A methionine on a loop of the target, a DJ-1/PfpI family protein from Betaproteobacteria, offered a flexible, oily side chain for a nanobody to enclose. All structures and outcomes described here were computed predictions, with no experimental check.

Target sequence: MKPLTWILAAVCLLTGAVCNADSKQKVRVAFVISDGFDLIDFAGPWEVFQDVMLGPANDDMDMPYELYTVSSSQSAVTSSGGARVVPQYTLDDAPRPDLIVIGAQSDNGAKLLAWLGSQHASRVTIMSVCTGARKLALAGLLDGKPATSHHEYLTEFQKKFPQVRWQASRRYVRSDETIYTAAGLTSGIDLALHLVATRFGAQVAQRTADYIEYRGDGWKEAD

Starting nanobody: QVQLVESGGGLVQAGDSLRLACAASGITSLILIVGWFRQAPGKEREYIARIDVNRGFTYYADSVKGRYTISRDNAKNTAYLQMNSLKPEDTANYYCAALALNLATRRAERTTYWGQGTQVTVSS

Here is the predicted structure of the unmutated complex.
């Protein structure tokens, strides 16, 4: 029993909530998808977070991440390669996330952009993969900040979003306190592992990488 | 919804073997992972073994690696923990846990279920 037990009991009494001393709140991760989504921008980070294993001193069966898909509607969405996914939630009914993952996809609509802005204002962390950074730039969330994207799009993005400090040759960039942007495709796996390392330590991230047989070490780069 | 029942615990002597079973019922959910934990009095709960049901990948804590083997019988929805070369320090309450996917809803929620535990006591 940690020496903080007294503080937890006091907080529970003040809030009137049902308290469980062993309860651990999961990290909620919303994966935004729409037609044309790049499969690995979605599935790469999803597999990483899904397979996080905490050490023997922790309760690994209480998986630390709760993952769900979000789209503009509940209709099936089709990846750029033809895979179909049925979203679990819409932007209107999704639980509030702790982390948003958004990769390359077709949706640039005002509702999505407003939702991203509202979540950022509420201190929700956002990670983009590939050209998912376009959505953040369109929402004004990257203005004056460092960012990256798929290497083939950086010249276009420098022209279209000149107030963003686009950086080449980075697996990912920490754009501000709560925004991270990854380069293309497998860079999203490195960013997801980096966020696992940031939250749970490098040993947990390394164990996760080993479990999924991911041999890359880009997740160890400074953000 | 998923119910887990451990069995096979008891009192044994050092060097003996035991086989624990974790039987699952409540079949509206797909079991993805089964894990075994143990907790000795006054100590933190220890994650000791895990099996990914469909992929077959296993994990063992260093404290039991080489002595314990986790396995599964898919037809019986039962996971087993074979414990060999038992030592007095293996004395603990042993719990199984299962990560299950709820197939009854389109949201396909993942939930961890816990058994009530079975006592293993190893005397010298």
């Amino acid at each position: 029993m940690k020496p903080l037990t007294w503080i937890l009991a006091a907080v529970c009494l003040l809030t009137g909530a049902v308290c469980n001393a062993d309860s651990k709140q999961k990290v909620r991760v919303a994966f935004v998808i729409s037609d044309g989504f790049d499969l690995i921008d979605f599935a790469g980070p999803w597999e990483v977070f899904q397979d996080v294993m905490l050490g023997p001193a922790n309760d690994d069966m209480d998986m630390p991440y709760e993952l769900y898909t979000v789209s503009s509607s509940q209709s099936a969405v089709t990846s750029s390669g033809g895979a179909r996914v049925v979203p679990q939630y819409t932007l209107d009914d999704a639980p509030r996330p702790d982390l948003i993952v958004i990769g390359a996809q077709s949706d640039n609509g005002a509702k999505l952009l407003a939702w991203l802005g509202s979540q950022h204002a509420s201190r929700v962390t956002i990670m983009s993969v590939c050209t998912g950074a376009r959505k953040l730039a369109l929402a004004g969330l990257l203005d004056g900040k460092p960012a990256t994207s798929h290497h083939e799009y950086l010249t276009e993005f420098q022209k279209k979003f000149p107030q963003v400090r686009w950086q080449a040759s980075r697996r990912y960039v920490r754009s501000d306190e709560t925004i991270y942007t990854a380069a293309g495709l497998t860079s999203g796996i490195d960013l997801a592992l980096h966020l696992v390392a940031t939250r749970f330590g490098a040993q947990v991230a390394q164990r996760t990488a080993d479990y999924i047989e991911y041999r890359g070490d880009g997740w160890k780069e400074a953000d | 919804q998923v119910q887990l029942v451990e069995s096979g615990g008891g009192l044994v002597q050092a060097g003996d073997s035991l086989r624990l079973a974790c039987a699952a019922s409540g079949i509206t959910s797909l079991i993805l992972i089964v894990g075994w934990f143990r907790q000795a009095p006054g100590k933190e709960r220890e994650y000791i073994a895990r099996i990914d049901v469909n992929r077959g990948f296993t994990y063992y804590a260093d404290s039991v690696k080489g002595r314990y083997t986790i396995s599964r019988d898919n037809a019986k929805n039962t996971a087993y923990l074979q414990m060999n070369s038992l030592k007095p320090e293996d004395t603990a309450n042993y719990y199984c846990a299962a990560l299950a996917l709820n197939l009854a809803t389109r949201r396909a929620e993942r939930t961890t279920y816990w058994g009530q535990g079975t006592q293993v006591t190893v005397s010298s």

Numbering runs sequentially along each chain rather than by an antibody scheme. That methionine, Met61, initially lay against binder residues Ile33, Phe37, Tyr47, Ala97, Thr112 and Trp114. In CDR2, Arg55 formed salt bridges with the target's Glu47 and Asp51, and Phe57 rested on its Tyr211.

## Mutant 1

Consider Asp52Asn with Arg107Asn. Relative to the starting design, predicted affinity was lowered, and no reliable pose emerged. Asp52, in CDR2, had only grazed target Tyr211. Arg107, in CDR3, had hydrogen-bonded to target Gln88 through its backbone, leaned on Tyr89 and paired with Asp93. Short, neutral asparagine could not supply that salt bridge, a plausible but unisolated cause.

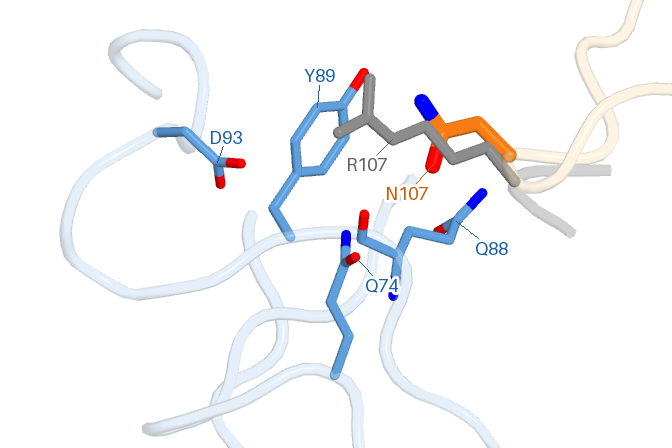
Arg107Asn near target Gln74, Gln88, Tyr89 and Asp93, with the old side chain gray, the new one orange and target residues blue. Each close-up shows one of several predicted models, with close polar atoms joined by dashes; the text follows the consensus of the predictions, so the two can differ.

## Mutant 2

For Ala98Leu with Arg106Glu, both in CDR3, the direction of predicted binding was downward. Ala98 had brushed target Met61, while Arg106 had lain loosely near Gln74, Val86, Pro87 and Gln88. The mutant could not be placed with confidence, so the effects of added bulk and reversed charge remained unresolved.

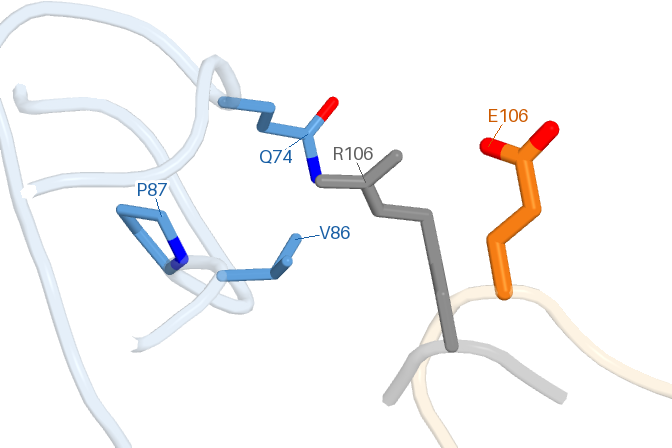
Arg106Glu beside target Gln74, Val86 and Pro87.

## Mutant 3

In terms of predicted binding, Ile33Met with Asp52Asn put the binder about on par with the starting design. Met33, in CDR1, took over the packing on target Met61, and Asn52 stayed marginal to Tyr211. Binder Arg55 gained a hydrogen bond to Tyr211, while Tyr47 lost its backbone bond to target Pro56. The tolerance of Asn52 here suggested that Arg107Asn had been the first mutant's liability.

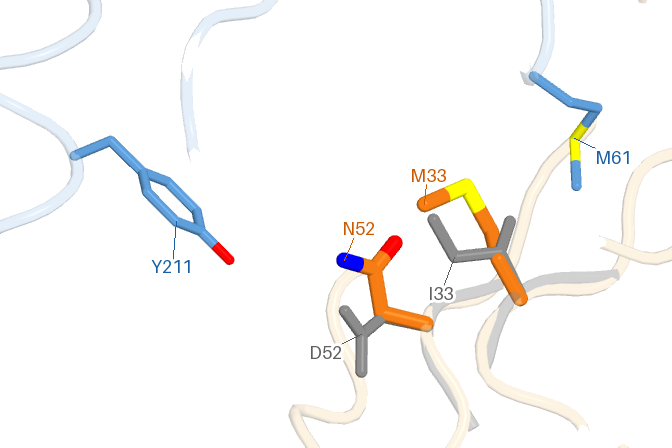
Ile33Met and Asp52Asn with target Met61 and Tyr211, the old binder overlaid on the new pose.

## Mutant 4

The modelled interaction of the mutant combining Ile33Phe, Arg106Leu and Arg110Asn lost a great deal of strength against the starting design. No dependable pose was found. A rigid ring may have fitted poorly against target Met61, where isoleucine and methionine had served. However, CDR3 also lost Arg106, near target Gln88, and Arg110, near Gln50 and Met63, so blame could not be assigned.

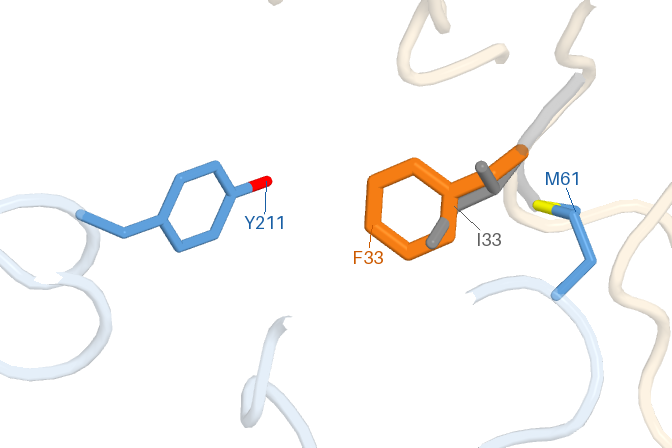
Ile33Phe with target Met61 and Tyr211, the mutant overlaid on the earlier pose.

## Mutant 5

Ile33Leu, Leu99Lys and Arg107Ile, when placed in the starting design, shifted predicted binding favorably and were carried forward. The pose moved. Leu33 reached target Met53 and Met63 as well as Met61. Lys99, in CDR3, turned glancing contact into packing on Met61 and Met63 and hydrogen-bonded to the Met61 backbone, despite the target's like-charged Lys26 nearby.

Ile107 gave up the salt bridge but lay against target Glu66, Tyr68, Tyr89 and Pro95, while Arg106 took up the backbone bond to Gln88. Position 107 evidently did not require a charge, and broader nonpolar packing probably helped, though the substitutions shared the credit.

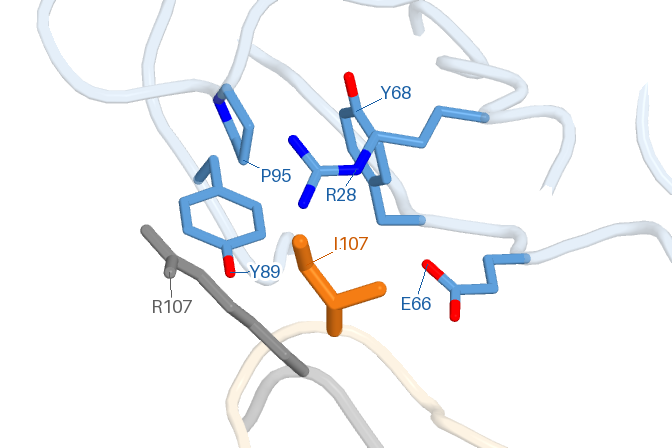
Arg107Ile among target Arg28, Glu66, Tyr68, Tyr89 and Pro95, the old binder overlaid on the new pose.

## Mutant 6

Consider Tyr59Phe with Ala108Arg. Relative to the best design so far, predicted affinity was neither clearly raised nor lowered, and neither substitution was kept. Position 59, in CDR2, had no persistent contact in either form. In CDR3, Ala108 had skimmed target Glu66, Leu67 and Gln88, whereas arginine skimmed only Gln88, apparently finding no use for its charge.

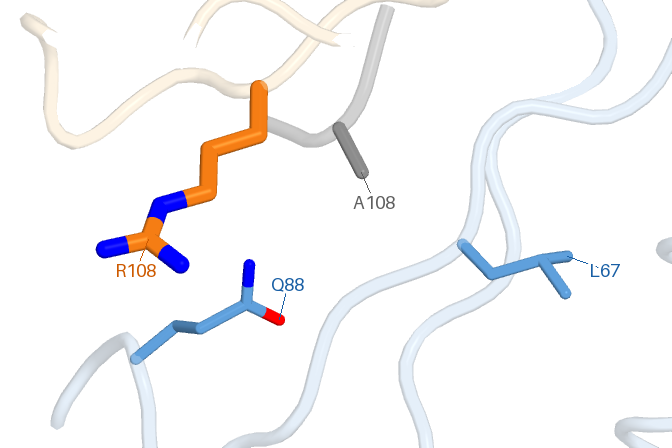
Ala108Arg near target Leu67 and Gln88.

## Mutant 7

With Phe57Ile, Thr105Arg and Ala108Gly, predicted binding moved upward, and this became the best design so far. Ile57 preserved the packing on target Tyr211, so an aromatic ring seemed unnecessary there. Position 105, in CDR3, remained without a stable partner, Gly108 only brushed Leu67, and Ile107 lost contact with Glu66 and Pro95. These contacts did not explain the gain.

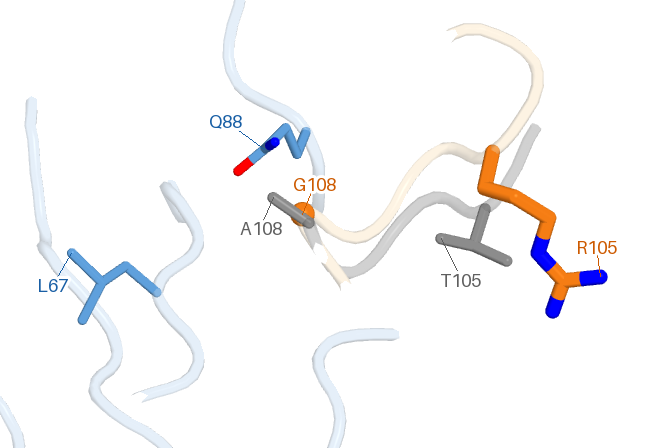
Ala108Gly and Thr105Arg, with target Leu67 and Gln88.

## Mutant 8

In terms of predicted binding, Leu30Ser with Leu32Gln made the binder superior to the best design so far, and both were retained. Neither CDR1 leucine had engaged the target steadily, and of their replacements only Gln32 approached it, at Met63. Binder Tyr47 gained packing on Met61, Ile107 regained Glu66, and Lys99 was no longer close to Lys26. The benefit was probably indirect, with polar groups better suited to positions outside the packed interface.

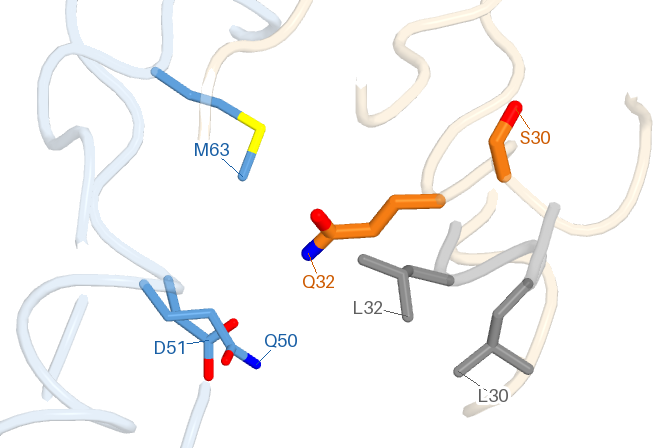
Leu32Gln and Leu30Ser, with target Gln50, Asp51 and Met63.

## Mutant 9

The predicted interaction of the mutant carrying Leu33Ile and Ala97Phe was far weaker than that of the best design so far, and no trustworthy pose resulted. Leu33 had rested on target Met53 and Met61, and Ala97, in CDR3, had lain just within reach of Met61. Since isoleucine had been accommodated in the starting design, crowding by Phe97 was the likelier cause.

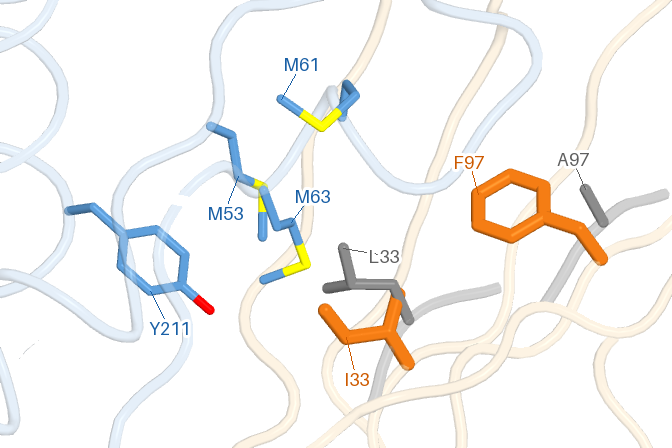
Leu33Ile and Ala97Phe, with target Met53, Met61, Met63 and Tyr211.

## Mutant 10

Asp52Ser and Thr111Val, when placed in the best design so far, shifted predicted binding very unfavorably. By this stage Asp52 both packed against target Tyr211 and hydrogen-bonded to it. Serine scarcely reached the tyrosine, and binder Arg55 lost its salt bridge to Asp51. Position 111, in CDR3, had no regular contact before or after, which pointed toward the shortened side chain at 52.

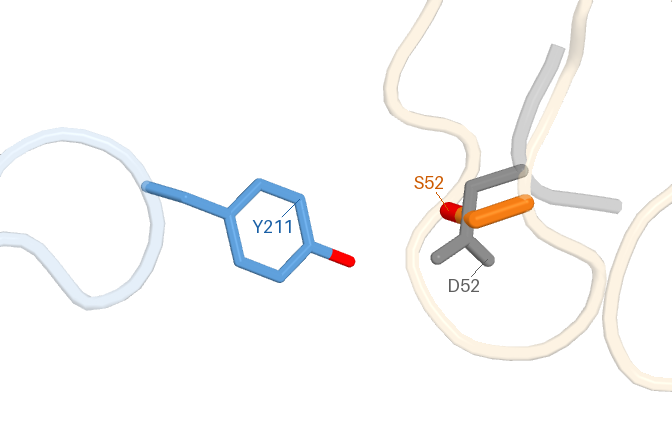
Asp52Ser beside target Tyr211.

## Mutant 11

Consider Val34Ile with Gly108Gln. Relative to the best design so far, predicted affinity was raised, and both were adopted. Position 34, in CDR1, stayed out of steady contact. Gly108 had by now formed a backbone-to-backbone hydrogen bond with Leu67, on a target strand. Glutamine kept that bond and added packing on Glu66 and Leu67, the most visible reason for the gain.

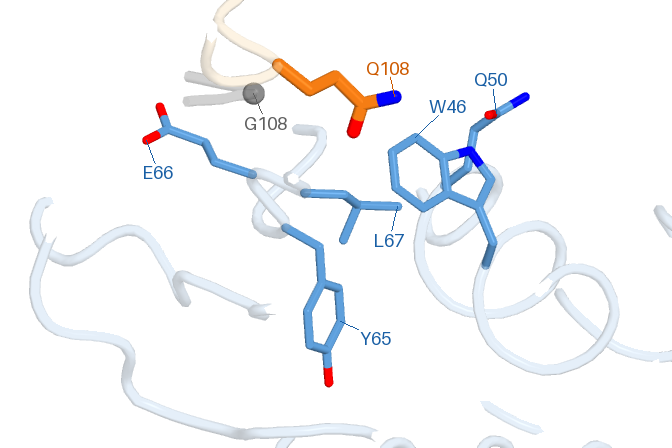
Gly108Gln among target Trp46, Gln50, Tyr65, Glu66 and Leu67.

## Mutant 12

For Tyr59Phe with Gln108Lys, predicted binding turned steeply downward from the best design so far. The pose shifted, and Lys108 lacked glutamine's packing and backbone bond, merely grazing target Glu66, Gln88 and Tyr89. Like arginine earlier, it formed no salt bridge with Glu66. Tyr59 had meanwhile come to rest on target Pro56, a contact that phenylalanine lost, so either substitution could have been responsible.

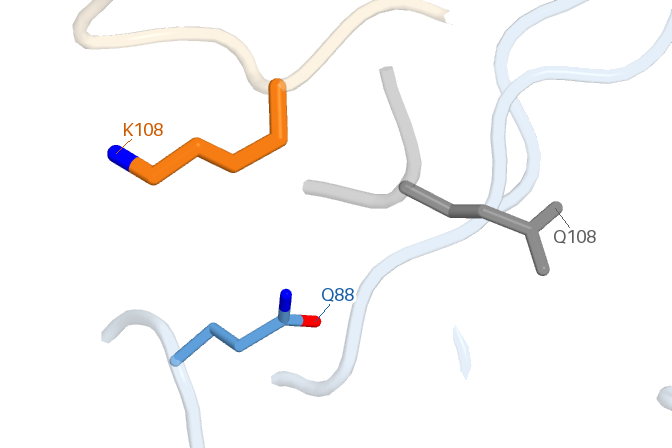
Gln108Lys with target Gln88, the old binder overlaid on the new pose.

## Mutant 13

In terms of predicted binding, Asp52Leu with Glu109Lys left the binder far inferior to the best design so far. Leu52 still packed on target Tyr211 but could not hydrogen-bond to it. In CDR3, Lys109 replaced a like-charge encounter with target Glu66 by packing, though without a salt bridge. Binder Leu33 lost Met53 and Met63, and Arg50 lost Met53. Any electrostatic relief appeared to be outweighed by these losses.

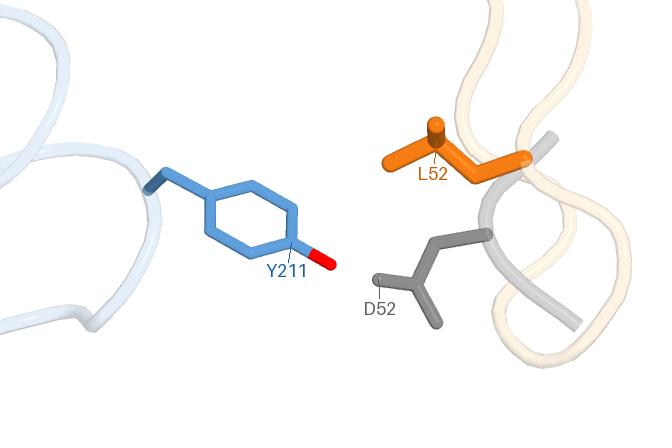
Asp52Leu beside target Tyr211.

## Mutant 14

The modelled interaction of the mutant with Leu33Met, Tyr59Phe and Ile107Leu lost much of the strength of the best design so far. Met33 kept the methionine contacts, and Leu107 still lay on target Arg28, Glu66 and Tyr68. Phe59 moved from Pro56 to Tyr211, while binder Asp52 lost its packing on Tyr211 and Tyr47 its packing on Met61. New hydrogen bonds appeared elsewhere, and the contacts only partly explained so large a drop.

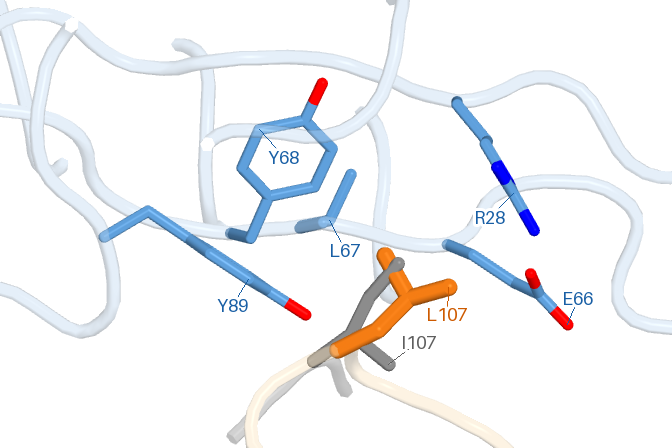
Ile107Leu among target Arg28, Glu66, Leu67, Tyr68 and Tyr89.

## What the predictions favored

Mutant 11 was the best design overall, with a confidently modelled interface and far stronger predicted binding than the start.

Final sequence: QVQLVESGGGLVQAGDSLRLACAASGITSSIQLIGWFRQAPGKEREYIARIDVNRGITYYADSVKGRYTISRDNAKNTAYLQMNSLKPEDTANYYCAAKALNLARRIQERTTYWGQGTQVTVSS

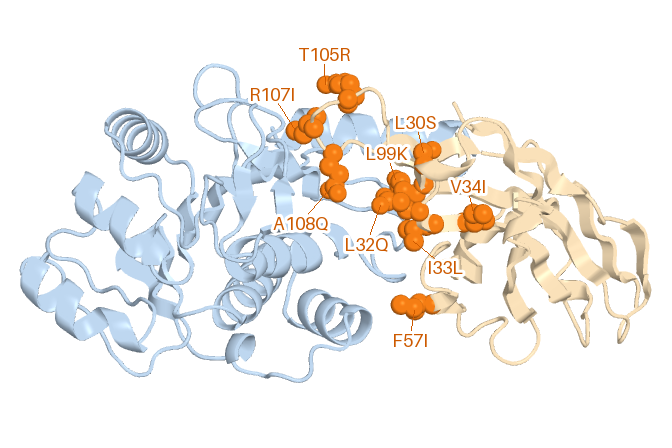
The final complex, with the target pale blue, the binder pale orange and side chains that differ from the start as orange spheres.

The predictions favored a largely nonpolar cradle for target Met53, Met61 and Met63, built from Leu33, Phe37, Tyr47 and the long side chains of Arg50, Lys99 and Arg110. At the target's helices, they favored Arg55 against Glu47 and Asp51, with Ile57 and a hydrogen-bonding Asp52 against Tyr211. Along its strands, they favored branched, nonpolar Ile107 and neutral Gln108, whose backbone paired with Leu67. Arg106 supplied the salt bridge to target Asp93, Tyr59 covered Pro56, and polar residues suited positions 30 and 32.

The substitutions to avoid, each tested only alongside others, were phenylalanine at 33 or 97, serine or leucine at 52, asparagine at 107, lysine at 108, removal of Arg106, and loss of the Tyr59 hydroxyl once that residue had reached the target.